A helical proline, with a methionine on one side and two leucines on the other, marks this site on a SnoaL-like domain-containing protein from Actinomycetes. The binder is a nanobody, numbered sequentially along its chain rather than by an antibody convention. Every structure and binding outcome here comes from computer prediction, not from measurement.

Target: MDERGARAIVEEMLRRQQAGDDTFLDELVAVDMVNHAAGPQGRSGLAWILRTIDHDLGPVTLGQHHLIGNGDTVAQHLTLHGTHRESTMPLLADVPPSGRPTSWTFIHIWRVADEIIVEHWACRDDMGLLEQVRG

Starting nanobody: QVQLQESGGGLVQAGGSLRLSCAASGTISSDAVFGWYRQAPGKEREFVATITPRGITKYADSVKGRFTISRDNAKNTVYLQMNSLKPEDTAVYYCAVGSSSAIVFEYWGQGTQVTVSS

In silico complex, binder last:
Amino acid sequence: MDERGARAIVEEMLRRQQAGDDTFLDELVAVDMVNHAAGPQGRSGLAWILRTIDHDLGPVTLGQHHLIGNGDTVAQHLTLHGTHRESTMPLLADVPPSGRPTSWTFIHIWRVADEIIVEHWACRDDMGLLEQVRG
Amino acid sequence: QVQLQESGGGLVQAGGSLRLSCAASGTISSDAVFGWYRQAPGKEREFVATITPRGITKYADSVKGRFTISRDNAKNTVYLQMNSLKPEDTAVYYCAVGSSSAIVFEYWGQGTQVTVSS
């Protein structure tokens, strides 16, 4: 997969996420996607993370800042915008639902093979999120 | 890896009490958050309670005032005291653990059945 093809897959995933179209999981993410970030493995692991984020901070909207490709690998810099309405994730376990608007910035790294996302890395601005919801 | 084993489930009459236990073994991080979830037949697994390493607790609205989560760090054991039980509390109860930086709980027990008869 060349850089243009890999970027196109990540852009299509973003477009579907922004449209509330979760078919991207079945169509663009490998069942056995390897997750190097904290959290569960595979497509089902990613689905569970996204559902939990939506439950606690949703509805979320996504603001992409940068998308940088190199071969089959794509770095995606984006911010999740939402509202802190629940605290079921371990990250928020000691923070009562605040009702505050949230901006939570990620850098994801995705690897694409045969038009399918097969690997994932991430860094998260958890300190920024926590500062917002604690006040 | 972490292994979780729940115990203390059973059949109880409405208005009664049960105490669930969850023993954790393996490599448990010092920042571990423990939780209890439950799943009734045909329904999605739902949040019940969490407890942080410092003992800060959080409860689902449906169980506040009736359920109490606690932990014994020396035994790596977490408890759920369930009082004033109602038929709608009938479910399989799952213990979970994850680090305080996790979005989802990483490790889960096999579950213990709680049945509340009317």
């Amino acid at each position: 997969m060349d850089e243009r093809g890999a970027r196109a897959i990540v852009e299509e995933m973003l477009r579907r996420q922004q449209a509330g179209d979760d078919t991207f999981l079945d169509e663009l993410v490998a069942v056995d996607m390897v997750n190097h970030a904290a959290g569960p493995q595979g497509r089902s692991g990613l689905a569970w993370i996204l559902r939990t984020i939506d439950h606690d901070l949703g509805p979320v909207t996504l603001g992409q800042h940068h998308l940088i490709g190199n071969g089959d690998t794509v770095a995606q810099h984006l911010t999740l915008h939402g509202t802190h309405r629940e605290s079921t994730m371990p990250l928020l376990a000691d923070v009562p639902p605040s009702g505050r608007p949230t901006s939570w910035t990620f850098i994801h790294i995705w690897r694409v093979a045969d038009e399918i996302i097969v690997e994932h890395w991430a860094c998260r601005d958890d300190m920024g999120l926590l500062e917002q919801v604690r006040g | 890896q972490v292994q979780l084993q729940e115990s203390g489930g059973g059949l109880v009459q409405a208005g009664g009490s049960l105490r669930l236990s969850c023993a954790a073994s393996g490599t448990i991080s010092s920042d571990a958050v423990f939780g209890w979830y439950r799943q009734a037949p045909g329904k999605e697994r739902e949040f019940v309670a969490t407890i942080t390493p410092r003992g800060i607790t959080k409860y689902a609205d449906s169980v506040k005032g009736r359920f109490t989560i606690s932990r014994d760090n020396a035994k790596n054991t977490v408890y759920l005291q369930m009082n004033s039980l109602k038929p709608e509390d009938t479910a399989v109860y799952y213990c979970a653990v994850g680090s305080s930086s996790a979005i989802v709980f990483e490790y889960w027990g096999q579950g213990t059945q709680v049945t509340v008869s009317s």

The nanobody's CDR3 loop meets the target's Pro90, the helix running from Trp48 to Ile53, and the strand residues Trp104 and Arg124. CDR1 and CDR2 lie by the target's Ala93 and Asp94. Each round makes replacements in the nanobody and is compared with the reference, the best design so far.

What happens if CDR3 changes Ser99 to Met and Phe105 to Ile? Ser99 only grazes the target's Pro90, while Phe105 rests against it.

Result: The pair is predicted to impair binding greatly. Met99 still only grazes Pro90, and Ile105 merely brushes Pro90 and the target's Trp48. New hydrogen bonds form elsewhere, but the nanobody's Phe47 leaves the target's Thr88. Aromatic rings stack well on proline, so losing one may matter, though either replacement could be responsible.

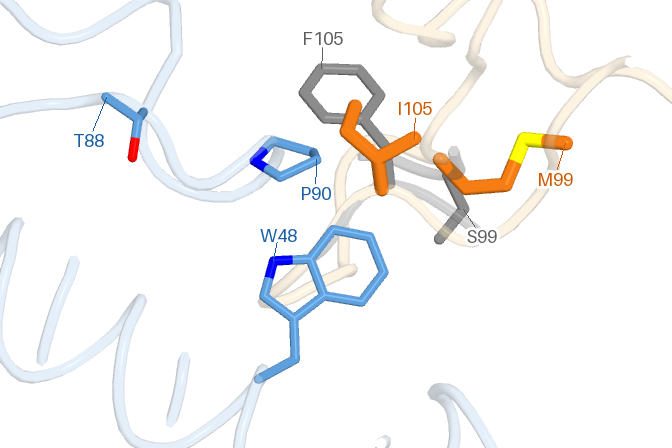
Phe105 to Ile and Ser99 to Met, with old side chains gray, new ones orange, and the target's Trp48, Thr88 and Pro90 blue. Dashes in these pictures mark polar contacts in a single prediction; the description keeps to bonds found in a majority of the models.

How about Val33 to Asp in CDR1, with Ala102 to Ser in CDR3? Val33 lies against the target's Pro90 and Ala93. Ala102 touches Pro90 and makes a backbone-to-backbone hydrogen bond with the target's Leu91.

Result: This is computed to be unfavorable. Asp33 hardly reaches Pro90, Ser102 keeps only the backbone bond, and the nanobody's Thr52 and Ile56 lose their contacts with the target. A carboxylate is probably a poor match for this nonpolar patch, but this round cannot separate the two replacements.

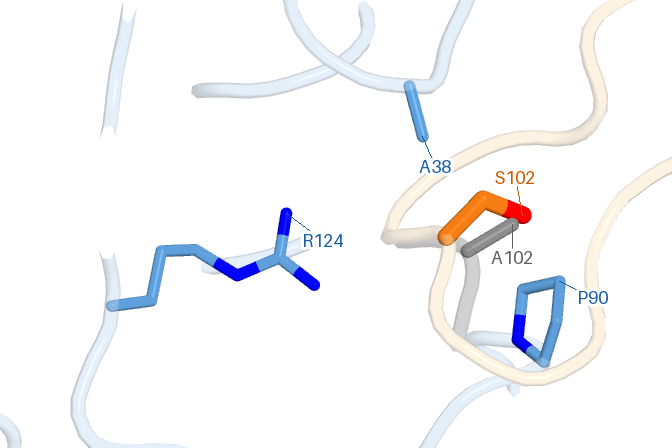
Ala102 to Ser, with the target's Ala38, Pro90 and Arg124.

What follows from Lys58 to Asp and Ile103 to Phe? Lys58, in CDR2, skims the target's Glu86, Ser87 and Pro97. Ile103 nestles among the target's Ile49, Thr52, Ile53, Met89, Trp104 and Arg124.

Result: The design is far inferior by the score. Asp58 puts a negative charge near Glu86. Phe103 keeps the pocket contacts except Thr52, while its neighbors Ala102 and Val104 lose the target's Pro90 and Pro40, respectively. Charge repulsion, a ring that displaces the loop, or both could explain it.

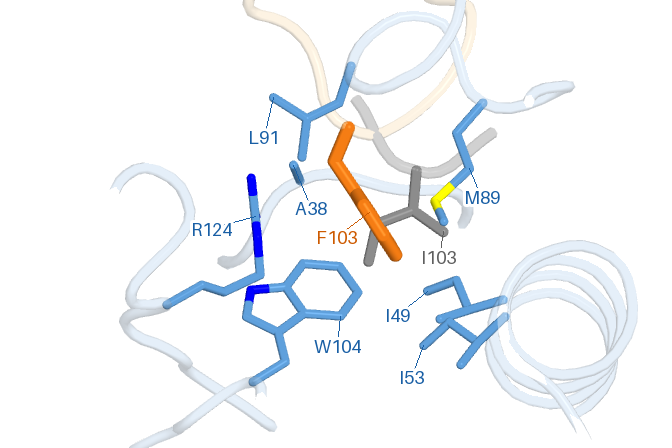
Ile103 to Phe, with the target's Ile49, Ile53, Met89, Trp104 and Arg124.

Suppose we take Ser99 to Asp and Ile103 to Pro? Ser99 is at the fringe of the target's Pro90, and Ile103 fills the pocket just described.

Result: The combination is predicted to destabilize the complex. Asp99 stays at the fringe, and Pro103 retains only the target's Trp104 and Arg124. The shorter side chain plausibly leaves hydrophobic surface uncovered, although Asp99 may contribute.

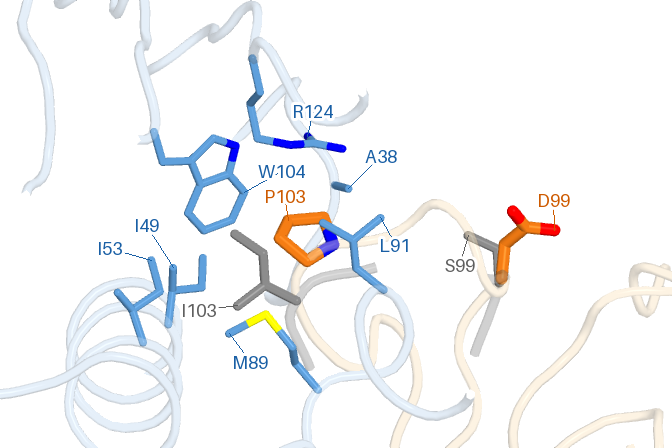
Ile103 to Pro and Ser99 to Asp, with the target's Ile49, Ile53, Met89, Trp104 and Arg124.

What does Ala102 to Ser do alone? The alanine touches the target's Pro90 and bonds to the backbone of Leu91.

Result: Predicted binding is essentially unchanged, and the reference stays. Ser102 keeps both interactions, so a small hydroxyl seems to fit. This points to Asp33 as the likelier cause of the second round's loss.

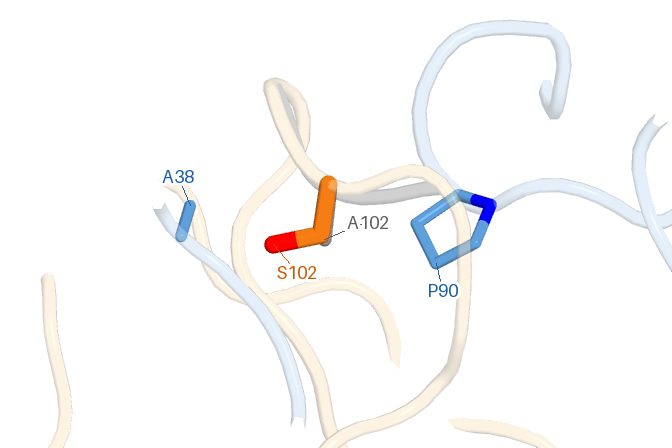
Ala102 to Ser, with the target's Ala38 and Pro90.

And Ser100 to Ala? This CDR3 serine makes only glancing contact with the target's Pro90 and Leu91.

Result: The replacement is computed to be neutral and is not kept. Ala100 gains a backbone hydrogen bond with Leu91, to no evident benefit. The serine hydroxyl appears dispensable.

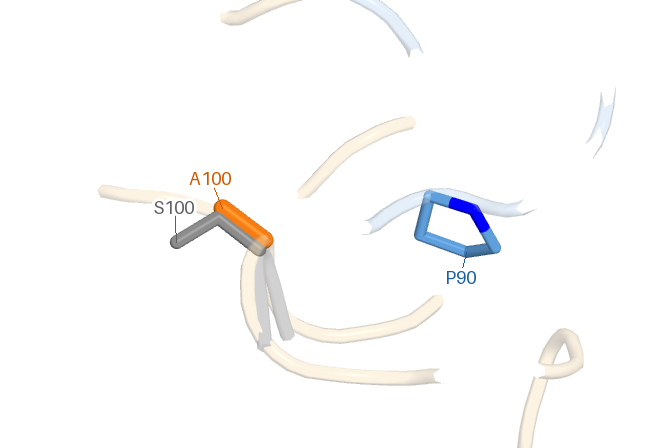
Ser100 to Ala, beside the target's Pro90.

What about Ser100 to Pro together with Ser101 to Asp? Ser100 brushes the target's Pro90 and Leu91, and the backbone of Ser101 hydrogen-bonds to the target's Arg124.

Result: The pair is predicted to improve binding, and this design becomes the reference. Both positions keep the same contacts, which therefore do not explain the gain. Proline may stiffen the loop in a useful shape, or aspartate may benefit from the arginine's positive charge, though no salt bridge appears.

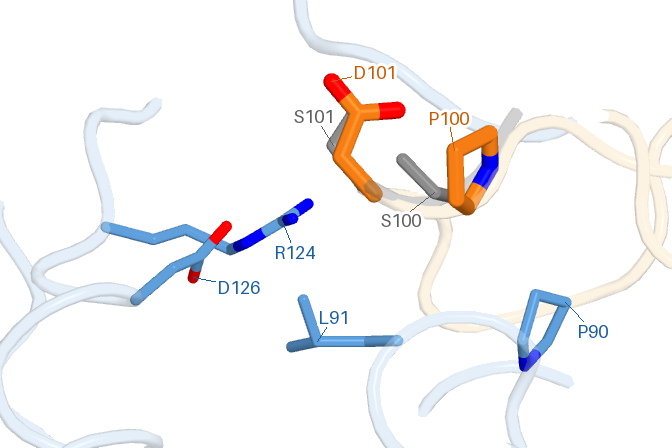
Ser100 to Pro and Ser101 to Asp, with the target's Pro90, Leu91, Arg124 and Asp126.

How does Phe105 to Tyr fare? The phenylalanine ring sits against the target's Pro90.

Result: One added hydroxyl is computed to be strongly unfavorable. Tyr105 still meets Pro90. Elsewhere, the nanobody's Ile103 picks up the target's Thr52, and its Tyr37 loses the target's Trp48. These shifts hardly account for so large a drop; perhaps the hydroxyl lacks room or a partner.

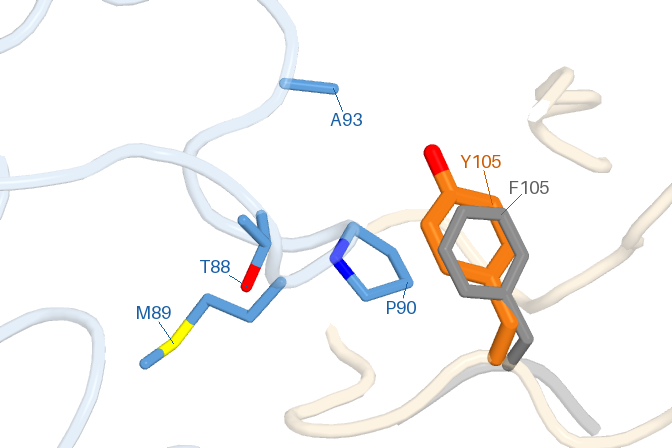
Phe105 to Tyr, with the target's Thr88, Met89, Pro90 and Ala93.

What if Lys58 goes to Asn? The lysine has only faint contact with the target's Glu86, Ser87 and Pro97.

Result: The replacement is predicted to stabilize the complex and joins Pro100 and Asp101 in the reference. Asn58 hydrogen-bonds to the backbone of the target's Ala93. A short, neutral amide probably supplies a well-placed bond without the repulsion that aspartate meets at Glu86.

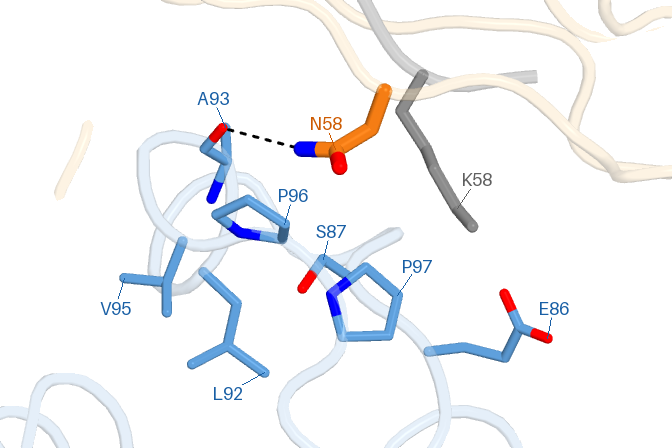
Lys58 to Asn, with the target's Glu86, Ser87, Ala93 and Pro97.

What comes of Ile56 to Phe with Val104 to Ala? Ile56, in CDR2, leans on the target's Asp94, while Val104, in CDR3, covers the target's Pro40, Trp48, Ile49 and Thr52.

Result: The design is about level by the score, so the reference stands. Phe56 keeps Asp94, and Ala104 loses only Thr52. Other CDR3 residues gain contacts with the target's Ala38, Gly39 and Phe106. Both replacements may be tolerated, or their effects may cancel.

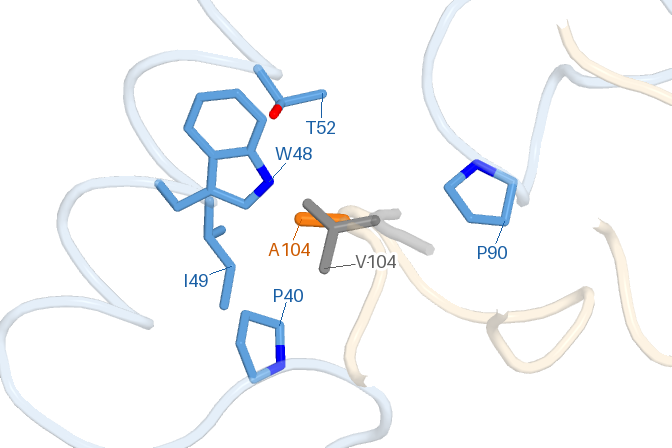
Val104 to Ala, with the target's Pro40, Trp48, Ile49 and Thr52.

What if we return Asp101 to Ser, leaving Pro100 in place? Asp101 bonds to the target's Arg124 through its backbone.

Result: Predicted binding scarcely moves, and Asp101 stays. Ser101 makes the same bond. The charge seems unnecessary, which suggests that Pro100 supplied the seventh round's gain.

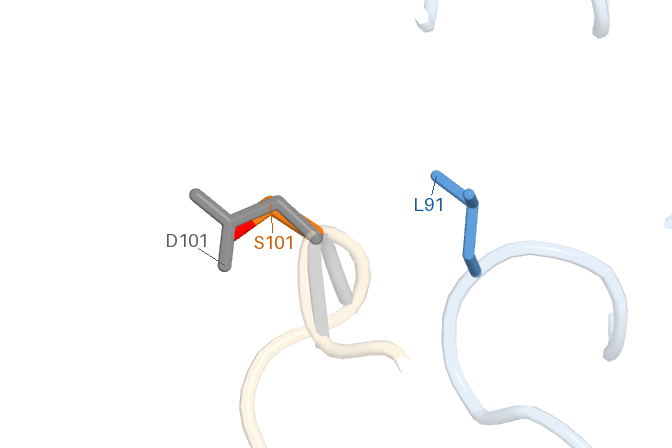
Asp101 to Ser, near the target's Leu91.

What about Val33 to Ile? The valine contacts the target's Pro90 and Ala93.

Result: The change is computed to be neutral and is not carried forward. Ile33 touches the same residues. Unlike aspartate, it preserves the branched, nonpolar character that this patch seems to prefer.

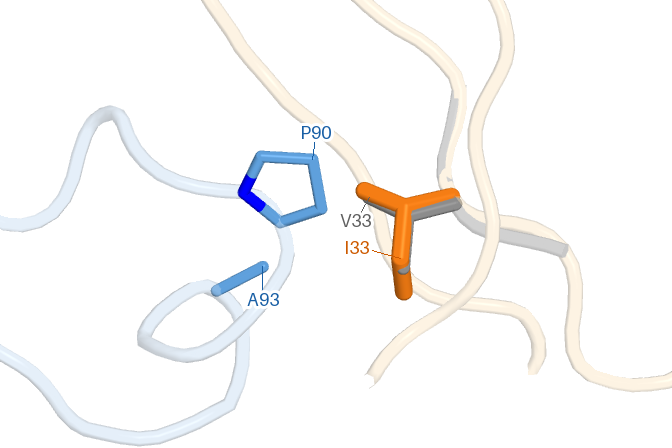
Val33 to Ile, with the target's Pro90 and Ala93.

And Asp101 to Ala? The aspartate's link to the target is again that backbone bond with Arg124.

Result: The complex is predicted to be about as stable, and the reference holds. Ala101 keeps the bond, as expected of an interaction that uses no side-chain atom.

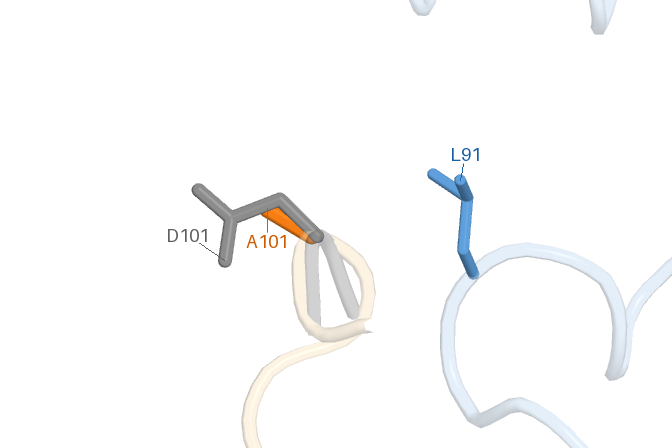
Asp101 to Ala, near the target's Leu91.

What happens with Asp101 to Thr and Ala102 to Pro? The old residues bond through their backbones to the target's Arg124 and Leu91, respectively, and Ala102 also touches Pro90.

Result: Together they are predicted to impair binding severely. Those contacts all survive, although the nanobody's Val33 loses Pro90 and its Tyr37 gains a bond to the backbone of the target's Thr88. The contacts offer little explanation. Branched threonine or a second proline so near Pro100 may strain the loop, but neither is tested alone.

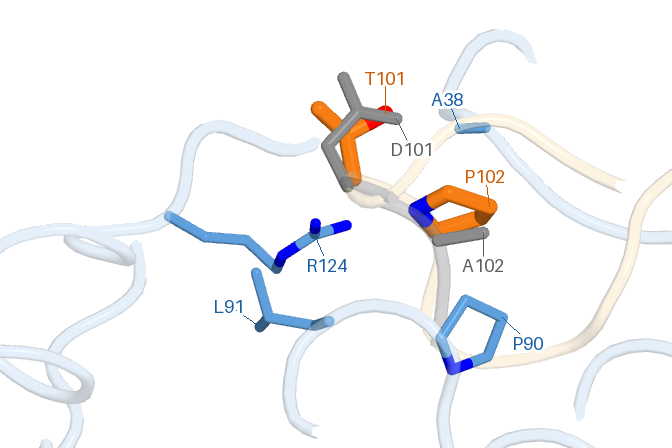
Ala102 to Pro and Asp101 to Thr, with the target's Ala38, Pro90, Leu91 and Arg124.

What does Ile103 to Ala do? In the reference, the isoleucine contacts the target's Ile49, Ile53, Met89, Trp104 and Arg124.

Result: The replacement is computed to be highly unfavorable. Ala103 only grazes the target's Thr52, Met89, Pro90 and Arg124. A methyl group probably leaves the pocket largely empty, and here no second replacement shares the blame.

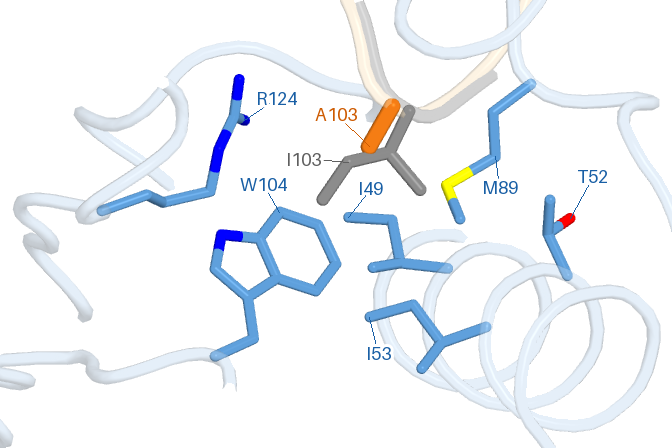
Ile103 to Ala, with the target's Ile49, Thr52, Ile53, Met89, Trp104 and Arg124.

The best design is the one from the ninth round, carrying Lys58 to Asn, Ser100 to Pro and Ser101 to Asp. It is far superior to the start by the score, and its interface is predicted with confidence.

Final nanobody: QVQLQESGGGLVQAGGSLRLSCAASGTISSDAVFGWYRQAPGKEREFVATITPRGITNYADSVKGRFTISRDNAKNTVYLQMNSLKPEDTAVYYCAVGSPDAIVFEYWGQGTQVTVSS

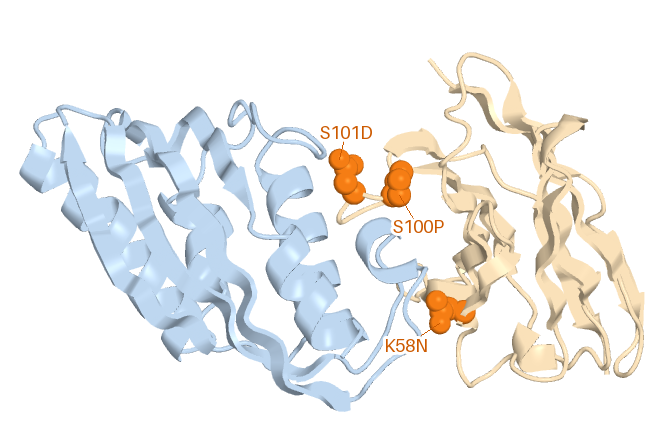
The whole final complex, with the target pale blue, the nanobody pale orange, and side chains that differ from the start as orange spheres.

What, then, does this target want? The predictions favor a nanobody with isoleucine at 103 to fill the hydrophobic pocket by the target's Ile49, Ile53, Met89 and Trp104. Around the target's Pro90, they favor phenylalanine at 105, valine or isoleucine at 33, and a small alanine or serine at 102. Position 101 accepts aspartate, serine or alanine, since its backbone does the bonding, and proline at 100 probably helps shape the loop. At 58, they favor a neutral asparagine that reaches the backbone of the target's Ala93.

The clearest things to avoid are alanine at 103 and tyrosine at 105, followed by aspartate at 33. Phenylalanine or proline at 103, isoleucine at 105, methionine or aspartate at 99, aspartate at 58, and threonine at 101 with proline at 102 also appear in poorer designs, but only in pairs, so the predictions warn against each with less certainty.